The starting design was a 123-residue nanobody against human RPUSD3, a mitochondrial mRNA pseudouridine synthase, and it sat on the target with all three CDRs and part of its framework. All structures and binding outcomes here were computed, not measured. Numbering is sequential along each chain.

Target: LGVRPVPEDAGFGTEARHQRQPRGSCQRSGPLGDQPFAGLLPKNLSREELVDALRAAVVDRKGPLVTLNKPQGLPVTGKPGELTLFSVLPELSQSLGLREQELQVVRASGKESSGLVLLSSCPQTASRLQKYFTHARRAQRPTATYCAVTDGIPAASEGKIQAALKLEHIDGVNLTVPVKAPSRKDILEGVKKTLSHFRVVATGSGCALVQLQPLTVFSSQLQVHMVLQLCPVLGDHMYSARVGTVLGQRFLLPAENNKPQRQVLDEALLRRLHLTPSQAAQLPLHLHLHRLLLPGTRARDTPVELLAPLPPYFSRTLQCLGLRLQ

Starting nanobody: EVQLVESGGGLVKPGGSLRLSCAASGFTFSNYAAAWFRQAPGKEREFVSAISWSGSTYYADSVKGRFTISRDNAKNSLYLQMNSLRAEDTAVYYCAATPGYEDFYSSYEYDYWGQGTLVTVSS

Predicted structure:
Amino acid sequence: LGVRPVPEDAGFGTEARHQRQPRGSCQRSGPLGDQPFAGLLPKNLSREELVDALRAAVVDRKGPLVTLNKPQGLPVTGKPGELTLFSVLPELSQSLGLREQELQVVRASGKESSGLVLLSSCPQTASRLQKYFTHARRAQRPTATYCAVTDGIPAASEGKIQAALKLEHIDGVNLTVPVKAPSRKDILEGVKKTLSHFRVVATGSGCALVQLQPLTVFSSQLQVHMVLQLCPVLGDHMYSARVGTVLGQRFLLPAENNKPQRQVLDEALLRRLHLTPSQAAQLPLHLHLHRLLLPGTRARDTPVELLAPLPPYFSRTLQCLGLRLQ
Amino acid sequence: EVQLVESGGGLVKPGGSLRLSCAASGFTFSNYAAAWFRQAPGKEREFVSAISWSGSTYYADSVKGRFTISRDNAKNSLYLQMNSLRAEDTAVYYCAATPGYEDFYSSYEYDYWGQGTLVTVSS
């Protein structure tokens, strides 16, 4: 686990070869009906159980920095009373032996994604790194690389995705909606231009393993960016319905007609994944913050690379589809 | 013209209370997340509290249980009720806002900022 497809430079580095994979094989690991996806958080997790899970998810500790591999589906923030990463930071700090120092989130994957979370027990370090990440993004120097499995293969092997996005309240659900040709008034109403880079690392079985590097911060931007490429992320039960198919051709559908619904996969893909339609409706989002570049200790030092291993369900999907990170 | 203007700062004794206000204009405040940050002399600006555009609230551990953030979208205003004040709460408090941002923890990701209001807690 933890195989890296890309060297540690600021961009994608050495190009991973787009290769034709052998037919993938995967074995069922026990009954799929009751436990379809390994490595997910249990439902109805107590506060103590969450702290224990996060302690077990620590992948690195260096000075004031603590690095976690966040499980999919754990929100970083939420409403008062909800169990979130932020809500249990004091207990996690105590569990790690940090002298009542407040752990602060420096950088995190979102609720629906898994992967790296960087925490600091030192406020000065947290501020410095937050500044570093923001300035790097504004300078179009990516520091974060996500891995995703997509349903569909992007037409280009790499590129940039630009979209103006807005949050919409629809029937009590917060949705991210693209806005065409935003006006100045639209921007003042909360439309924000977003940007990400992508590179296809491997293809197989009508799916792609894609590296994504966001250069902006906006709710659900990578999921919507991939929908705009007509290649929804596997397990995207929020936005995948915006891609329709007629006679083998994919089209974008109006967001107002395509509220969240469970992703529907074609029969051939279900067979490759060894999933029933009911099990596919429970697919976790295959979006994982795999790599972060940190600045070196001194200005001239090489960047430090942090890695989070792929979750077991992600690795299983790669095996089933014949995809490799290298 | 986008503006955020803080008010309500002042001198208060430990254990006392203050209510900070932030008036927003020049943009559609209800579509933005909003937050309070503070900066003590010689220290880094630090997160205090945030409220999402949908009303979810977040607090730094140092203020949890003592401070309450709220917003009034009809008045384009953000508030911070500060109770049980301590000397360590002495700082300039800043109001900030950004669209579509639900990860509130980095000050560098907020688009708009006020000029600050000073809160001094001393005996």

CDR1 lay against target residues Ile187 to Gly190, while Trp53 of CDR2 covered the target's Leu167 to His169. In CDR3, Gly100 paired its backbone with target Ser219, and Tyr105 rested on target Val105. Binder Tyr108 lay along a target helix, touching Gln130, Lys131 and Thr134 and hydrogen-bonding to Ser127. Framework Glu44 met the same helix, and framework Asp61 reached target Pro90 and Glu102.

Against RPUSD3, the p.Tyr101Leu/p.Ser106Asp/p.Tyr108Phe candidate was predicted to perform on par with the starting design, which remained the incumbent. Phe108 kept the helix packing without tyrosine's hydrogen bonds, Leu101 only grazed target Val217, and Asp106 met target Gln130 as serine had. The hydroxyl at 108 seemed dispensable in this combination.

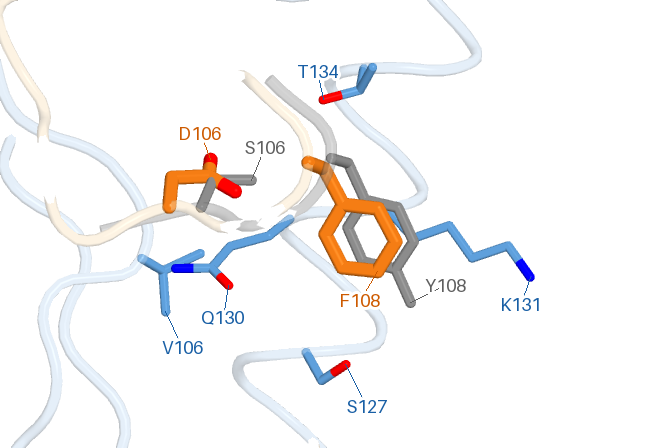
Binder p.Tyr108Phe and p.Ser106Asp, with old side chains gray and new ones orange, beside target Ser127, Gln130, Lys131 and Thr134 in blue. In every panel, a dashed line is a polar contact in that particular model; the text goes by what most predictions agree on, which may be fewer bonds.

For p.Tyr108His/p.Tyr110Phe, the computed effect was slightly unfavorable. His108 stayed on the helix but lost the hydrogen bond to target Ser127, while position 110 made no lasting contact as either residue. Binder Phe104 also replaced Tyr105 on target Val105, so the small cost may have been spread across the loop.

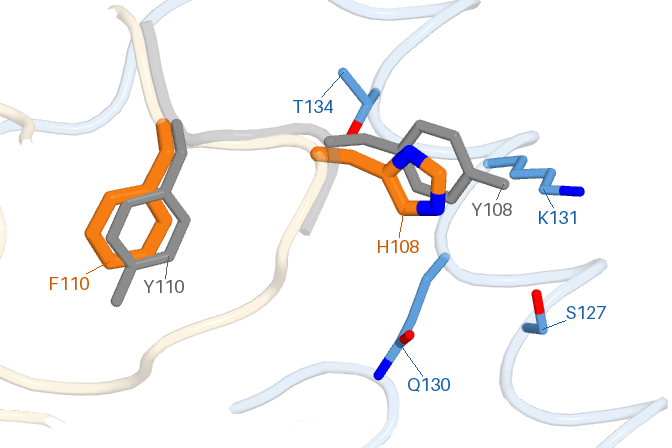
Binder p.Tyr108His and p.Tyr110Phe, with target Ser127, Gln130, Lys131 and Thr134.

When p.Tyr108Trp was introduced alone, the modelled complex was far weaker. The indole gave up target Ser127, Lys131 and Thr134 for Arg107 and Val217, and binder Glu109 lost its salt bridge to target Arg137. The fused ring was probably too bulky to sit there without disturbing its neighbors.

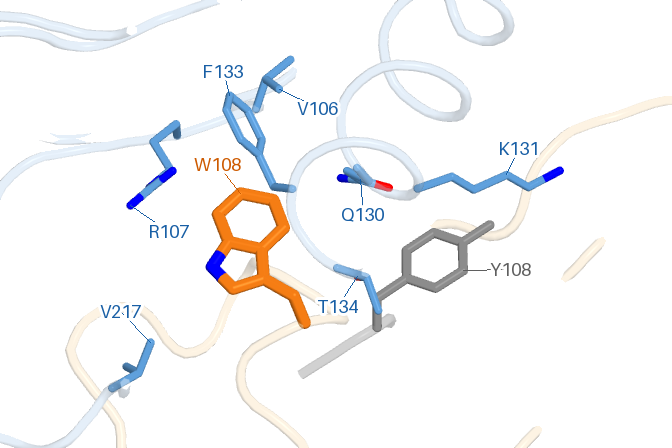
Binder p.Tyr108Trp among target Arg107, Gln130, Lys131, Thr134 and Val217.

The binder was modified through p.Asp61Lys/p.Thr98Glu/p.Tyr108Asp, and its predicted affinity fell. Glu98 formed a salt bridge with target Lys192, which threonine had hardly reached. However, the short Asp108 packed only against target Thr134, and Lys61 let go of target Pro90. The lost packing plausibly outweighed the new charge pair.

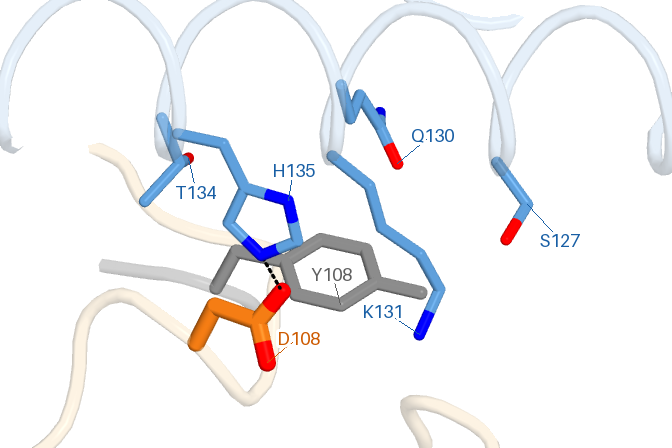
Binder p.Tyr108Asp beside target Ser127, Gln130, Lys131 and Thr134.

The p.Tyr105Phe/p.Tyr108His mutant was expected to bind less avidly than the incumbent. Phe105 kept target Val105 and added Thr77 and Phe86, but His108 withdrew from target Ser127, Gln130 and Lys131. Extra contact at one site apparently did not repay a looser hold on the helix.

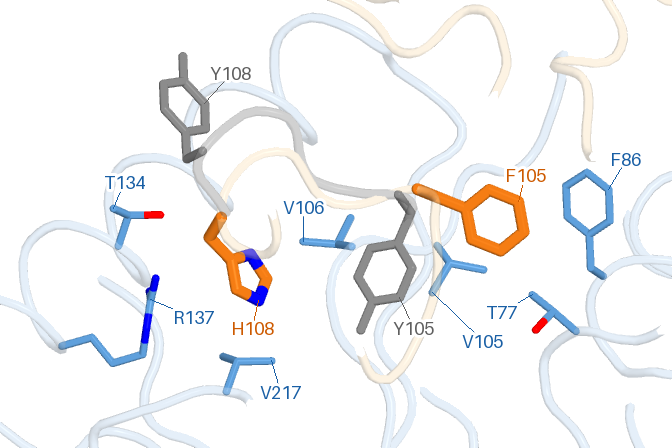
Binder p.Tyr108His and p.Tyr105Phe, with target Thr77, Phe86, Val105, Thr134 and Arg137.

Against the target, p.Asp61Arg/p.Ser106Asp performed better in the prediction and became the incumbent. Arg61 kept the packing against target Pro90 and Glu102, though not the backbone hydrogen bond, and Asp106 stayed on target Gln130. CDR3 gained contacts with target Val76 and Thr77. Removing an acid beside a target glutamate may have eased repulsion, but no salt bridge appeared, and neither substitution was tested alone.

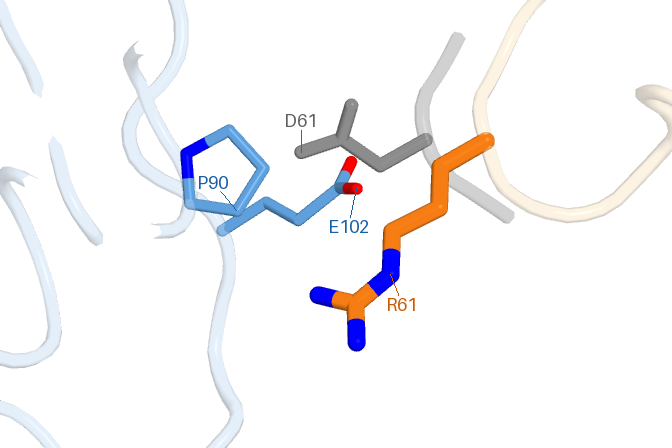
Binder p.Asp61Arg beside target Pro90 and Glu102.

On that background, p.Tyr58His/p.Arg61Lys/p.Tyr108His was computed to be strongly unfavorable. Both histidines preserved the contacts of the tyrosines they replaced. Lysine at 61 again failed to hold target Pro90, and contacts elsewhere with target Thr77, Gln124 and Val217 were lost. These changes did not readily explain so large a drop.

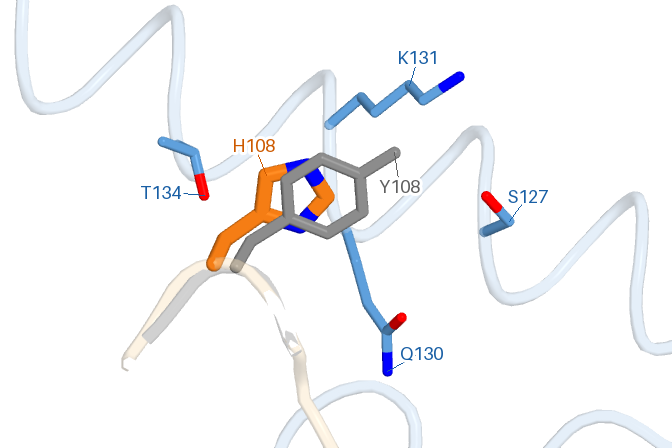
Binder p.Tyr108His with target Ser127, Gln130, Lys131 and Thr134.

When p.Thr98Glu/p.Tyr108Phe was introduced, the modelled complex was about as tight as before, and the incumbent stood. Glu98 again paired with target Lys192, but the nanobody shifted. Phe108 moved to target Arg137 and Val217, and binder Glu44 traded target Gln124 and Ser127 for a salt bridge with Lys131. Gains and losses seemed to cancel.

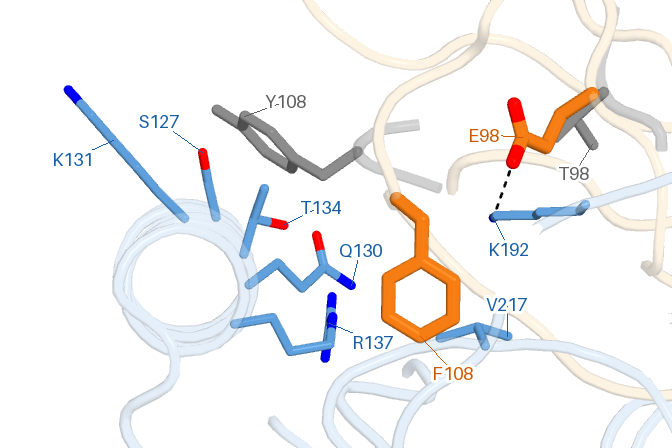
Binder p.Tyr108Phe and p.Thr98Glu, with target Lys131, Arg137, Lys192 and Val217.

With p.Tyr108Trp as the only change to this incumbent, predicted affinity fell. This time the indole retained target Gln130, Lys131 and Thr134. Despite some gains elsewhere, binder Tyr32 and Glu102 lost their respective hydrogen bonds to target Leu188 and Ser219, suggesting that the larger ring fitted at the expense of other contacts.

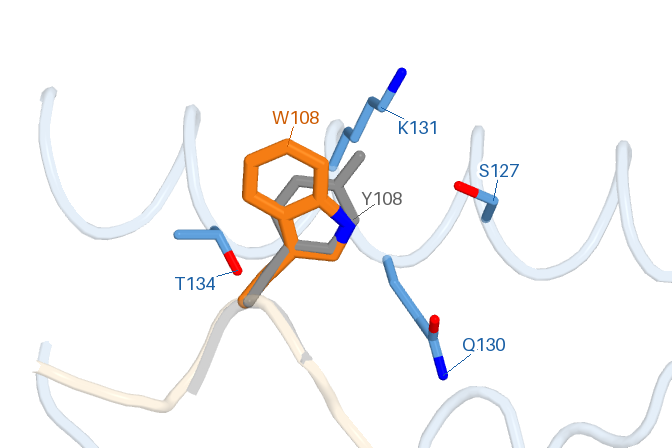
Binder p.Tyr108Trp beside target Ser127, Gln130, Lys131 and Thr134.

The p.Asn31Arg/p.Ser54Thr/p.Glu102Asp/p.Asp103Glu/p.Tyr108His candidate was expected to bind more avidly, and all five substitutions were carried forward. Asn31 had hydrogen-bonded to the backbone of target Glu189, whereas the longer, cationic Arg31 reached the target's Leu167 backbone and formed a salt bridge with Glu168. Thr54 touched target His169, where serine had made no stable contact. Glu103 extended the hydrogen bonding to target Thr77, while Asp102 released that residue and kept target Ser219. His108 packed as tyrosine had. The new polar contacts were a plausible source of the gain, although no single substitution could be credited.

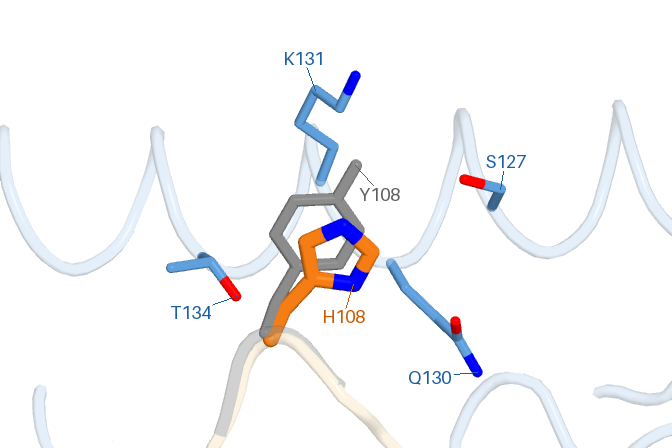
Binder p.Tyr108His alongside target Ser127, Gln130, Lys131 and Thr134.

Against RPUSD3, p.Thr98Glu/p.Tyr101Leu was predicted to perform slightly better, making it the new incumbent. Glu98 took over the salt bridge to target Lys192 from binder Asp111, which paired with target Arg138 instead. Leu101 largely gave up tyrosine's contact with target Val217, and binder Glu109 lost its bridge to target Arg137, perhaps explaining why the gain was small.

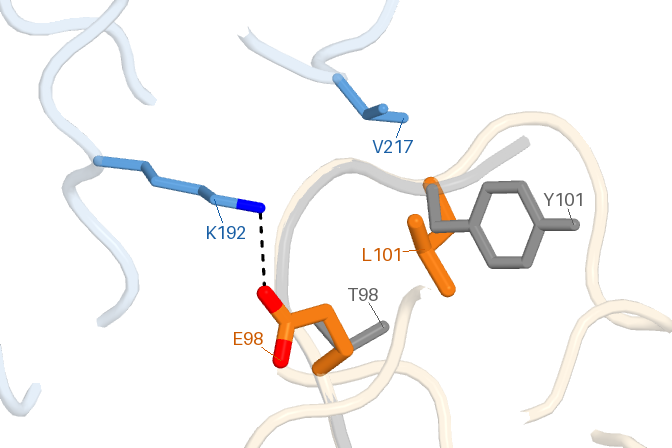
Binder p.Thr98Glu and p.Tyr101Leu, with target Lys192 and Val217.

For p.Thr57Tyr/p.Pro99Asn, the computed effect was essentially neutral, and neither substitution was kept. Tyr57 reached far enough to lie against target Pro80, and the Asn99 amide bonded to the backbone of target Gly190. Meanwhile, CDR1 lost packing and hydrogen bonds around target Ile187 and Leu188, which may have offset those additions.

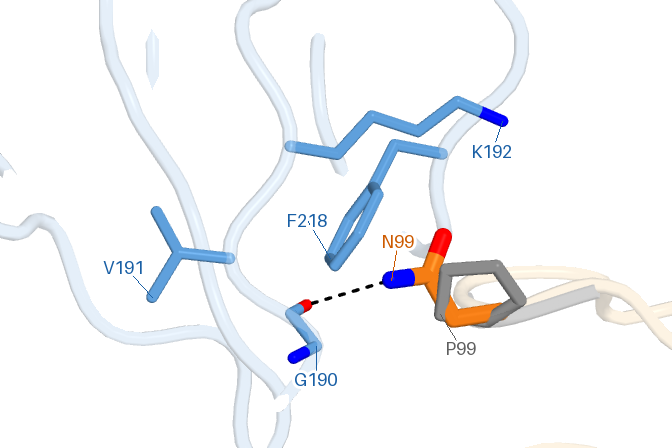
Binder p.Pro99Asn near target Gly190, Val191, Lys192 and Phe218.

When p.Thr54Glu/p.Ser56Asp/p.Ser107Ala was introduced, predicted binding was little different, leaving the incumbent in place. Glu54 turned glancing contacts with target His169 and Asn174 into hydrogen bonds, whose value may have been spent on desolvating the carboxylate. Asp56 only brushed target Lys79 despite their opposite charges, and binder position 107 still had no regular partner.

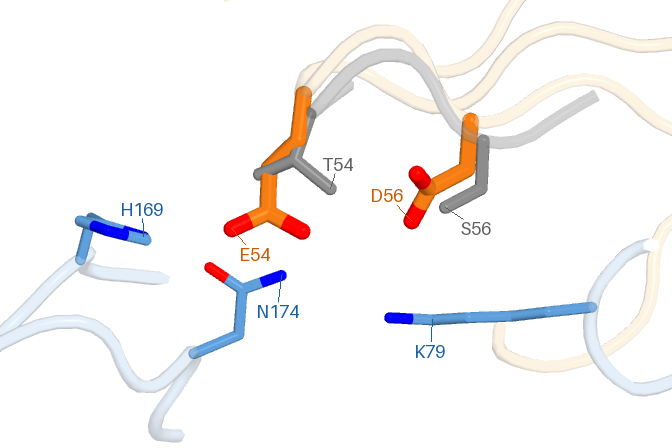
Binder p.Thr54Glu and p.Ser56Asp, with target Lys79, His169 and Asn174.

The binder was modified through p.Tyr105Lys, and its computed affinity fell. Lysine left target Val105 for Val76 and the Ala108 to Gly110 stretch, and CDR1 lost contacts with target Ile187 and Leu188. A flexible, charged side chain was presumably a poor replacement for a ring against valine.

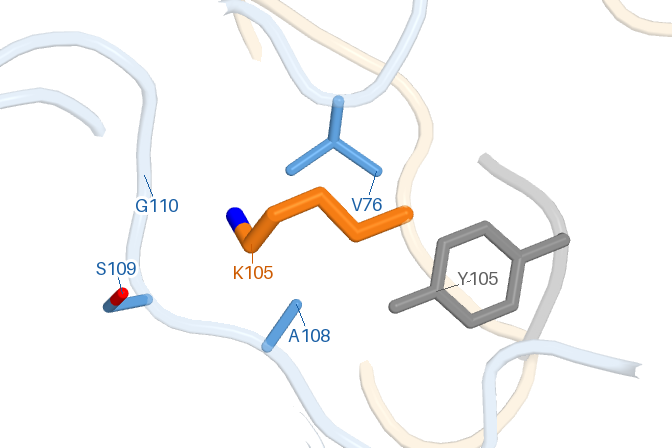
Binder p.Tyr105Lys near target Val76, Ala108, Ser109 and Gly110, with the old binder superposed on the new pose.

The best design overall therefore carried p.Asn31Arg/p.Ser54Thr/p.Asp61Arg/p.Thr98Glu/p.Tyr101Leu/p.Glu102Asp/p.Asp103Glu/p.Ser106Asp/p.Tyr108His. It was predicted to bind far better than the start, with a confidently modelled interface.

Its sequence: EVQLVESGGGLVKPGGSLRLSCAASGFTFSRYAAAWFRQAPGKEREFVSAISWTGSTYYARSVKGRFTISRDNAKNSLYLQMNSLRAEDTAVYYCAAEPGLDEFYDSHEYDYWGQGTLVTVSS

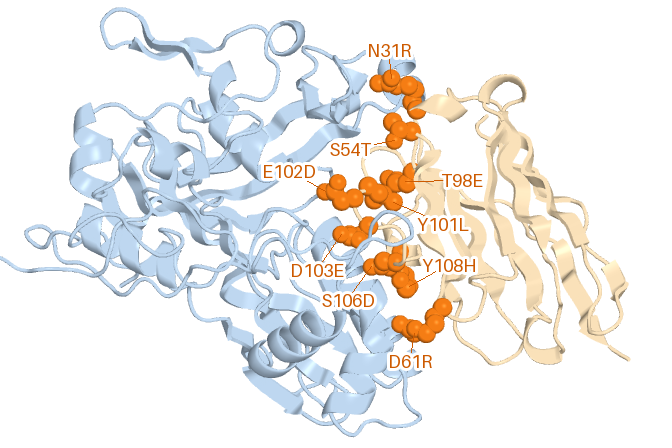
The whole final complex, with the target pale blue, the binder pale orange and side chains that differ from the start as orange spheres.

The predictions favored a binder that kept its original footing: Thr28 and Tyr32 on the target backbone around Leu188, Trp53 over target Leu167 to His169, and Gly100 against target Ser219. Onto this, the better candidates added Arg31 for target Glu168, Arg61 against target Pro90, Glu103 for target Thr77 and Glu98 for target Lys192. Each arrived with other substitutions, and the Glu98 salt bridge also appeared in candidates that did not improve.

The models also favored an aromatic residue at binder position 105, with tyrosine best supported, and a single ring at 108 to cover the target helix. Tyrosine served there, phenylalanine appeared in neutral candidates, and histidine appeared in the best design but also in three poorer candidates. The clearest things to avoid were Trp108 and Lys105, each predicted to weaken binding on its own. Asp108 and Lys61 were suspect too, though seen only in combinations, and extra contacts brought no predicted gain when CDR1 loosened alongside them.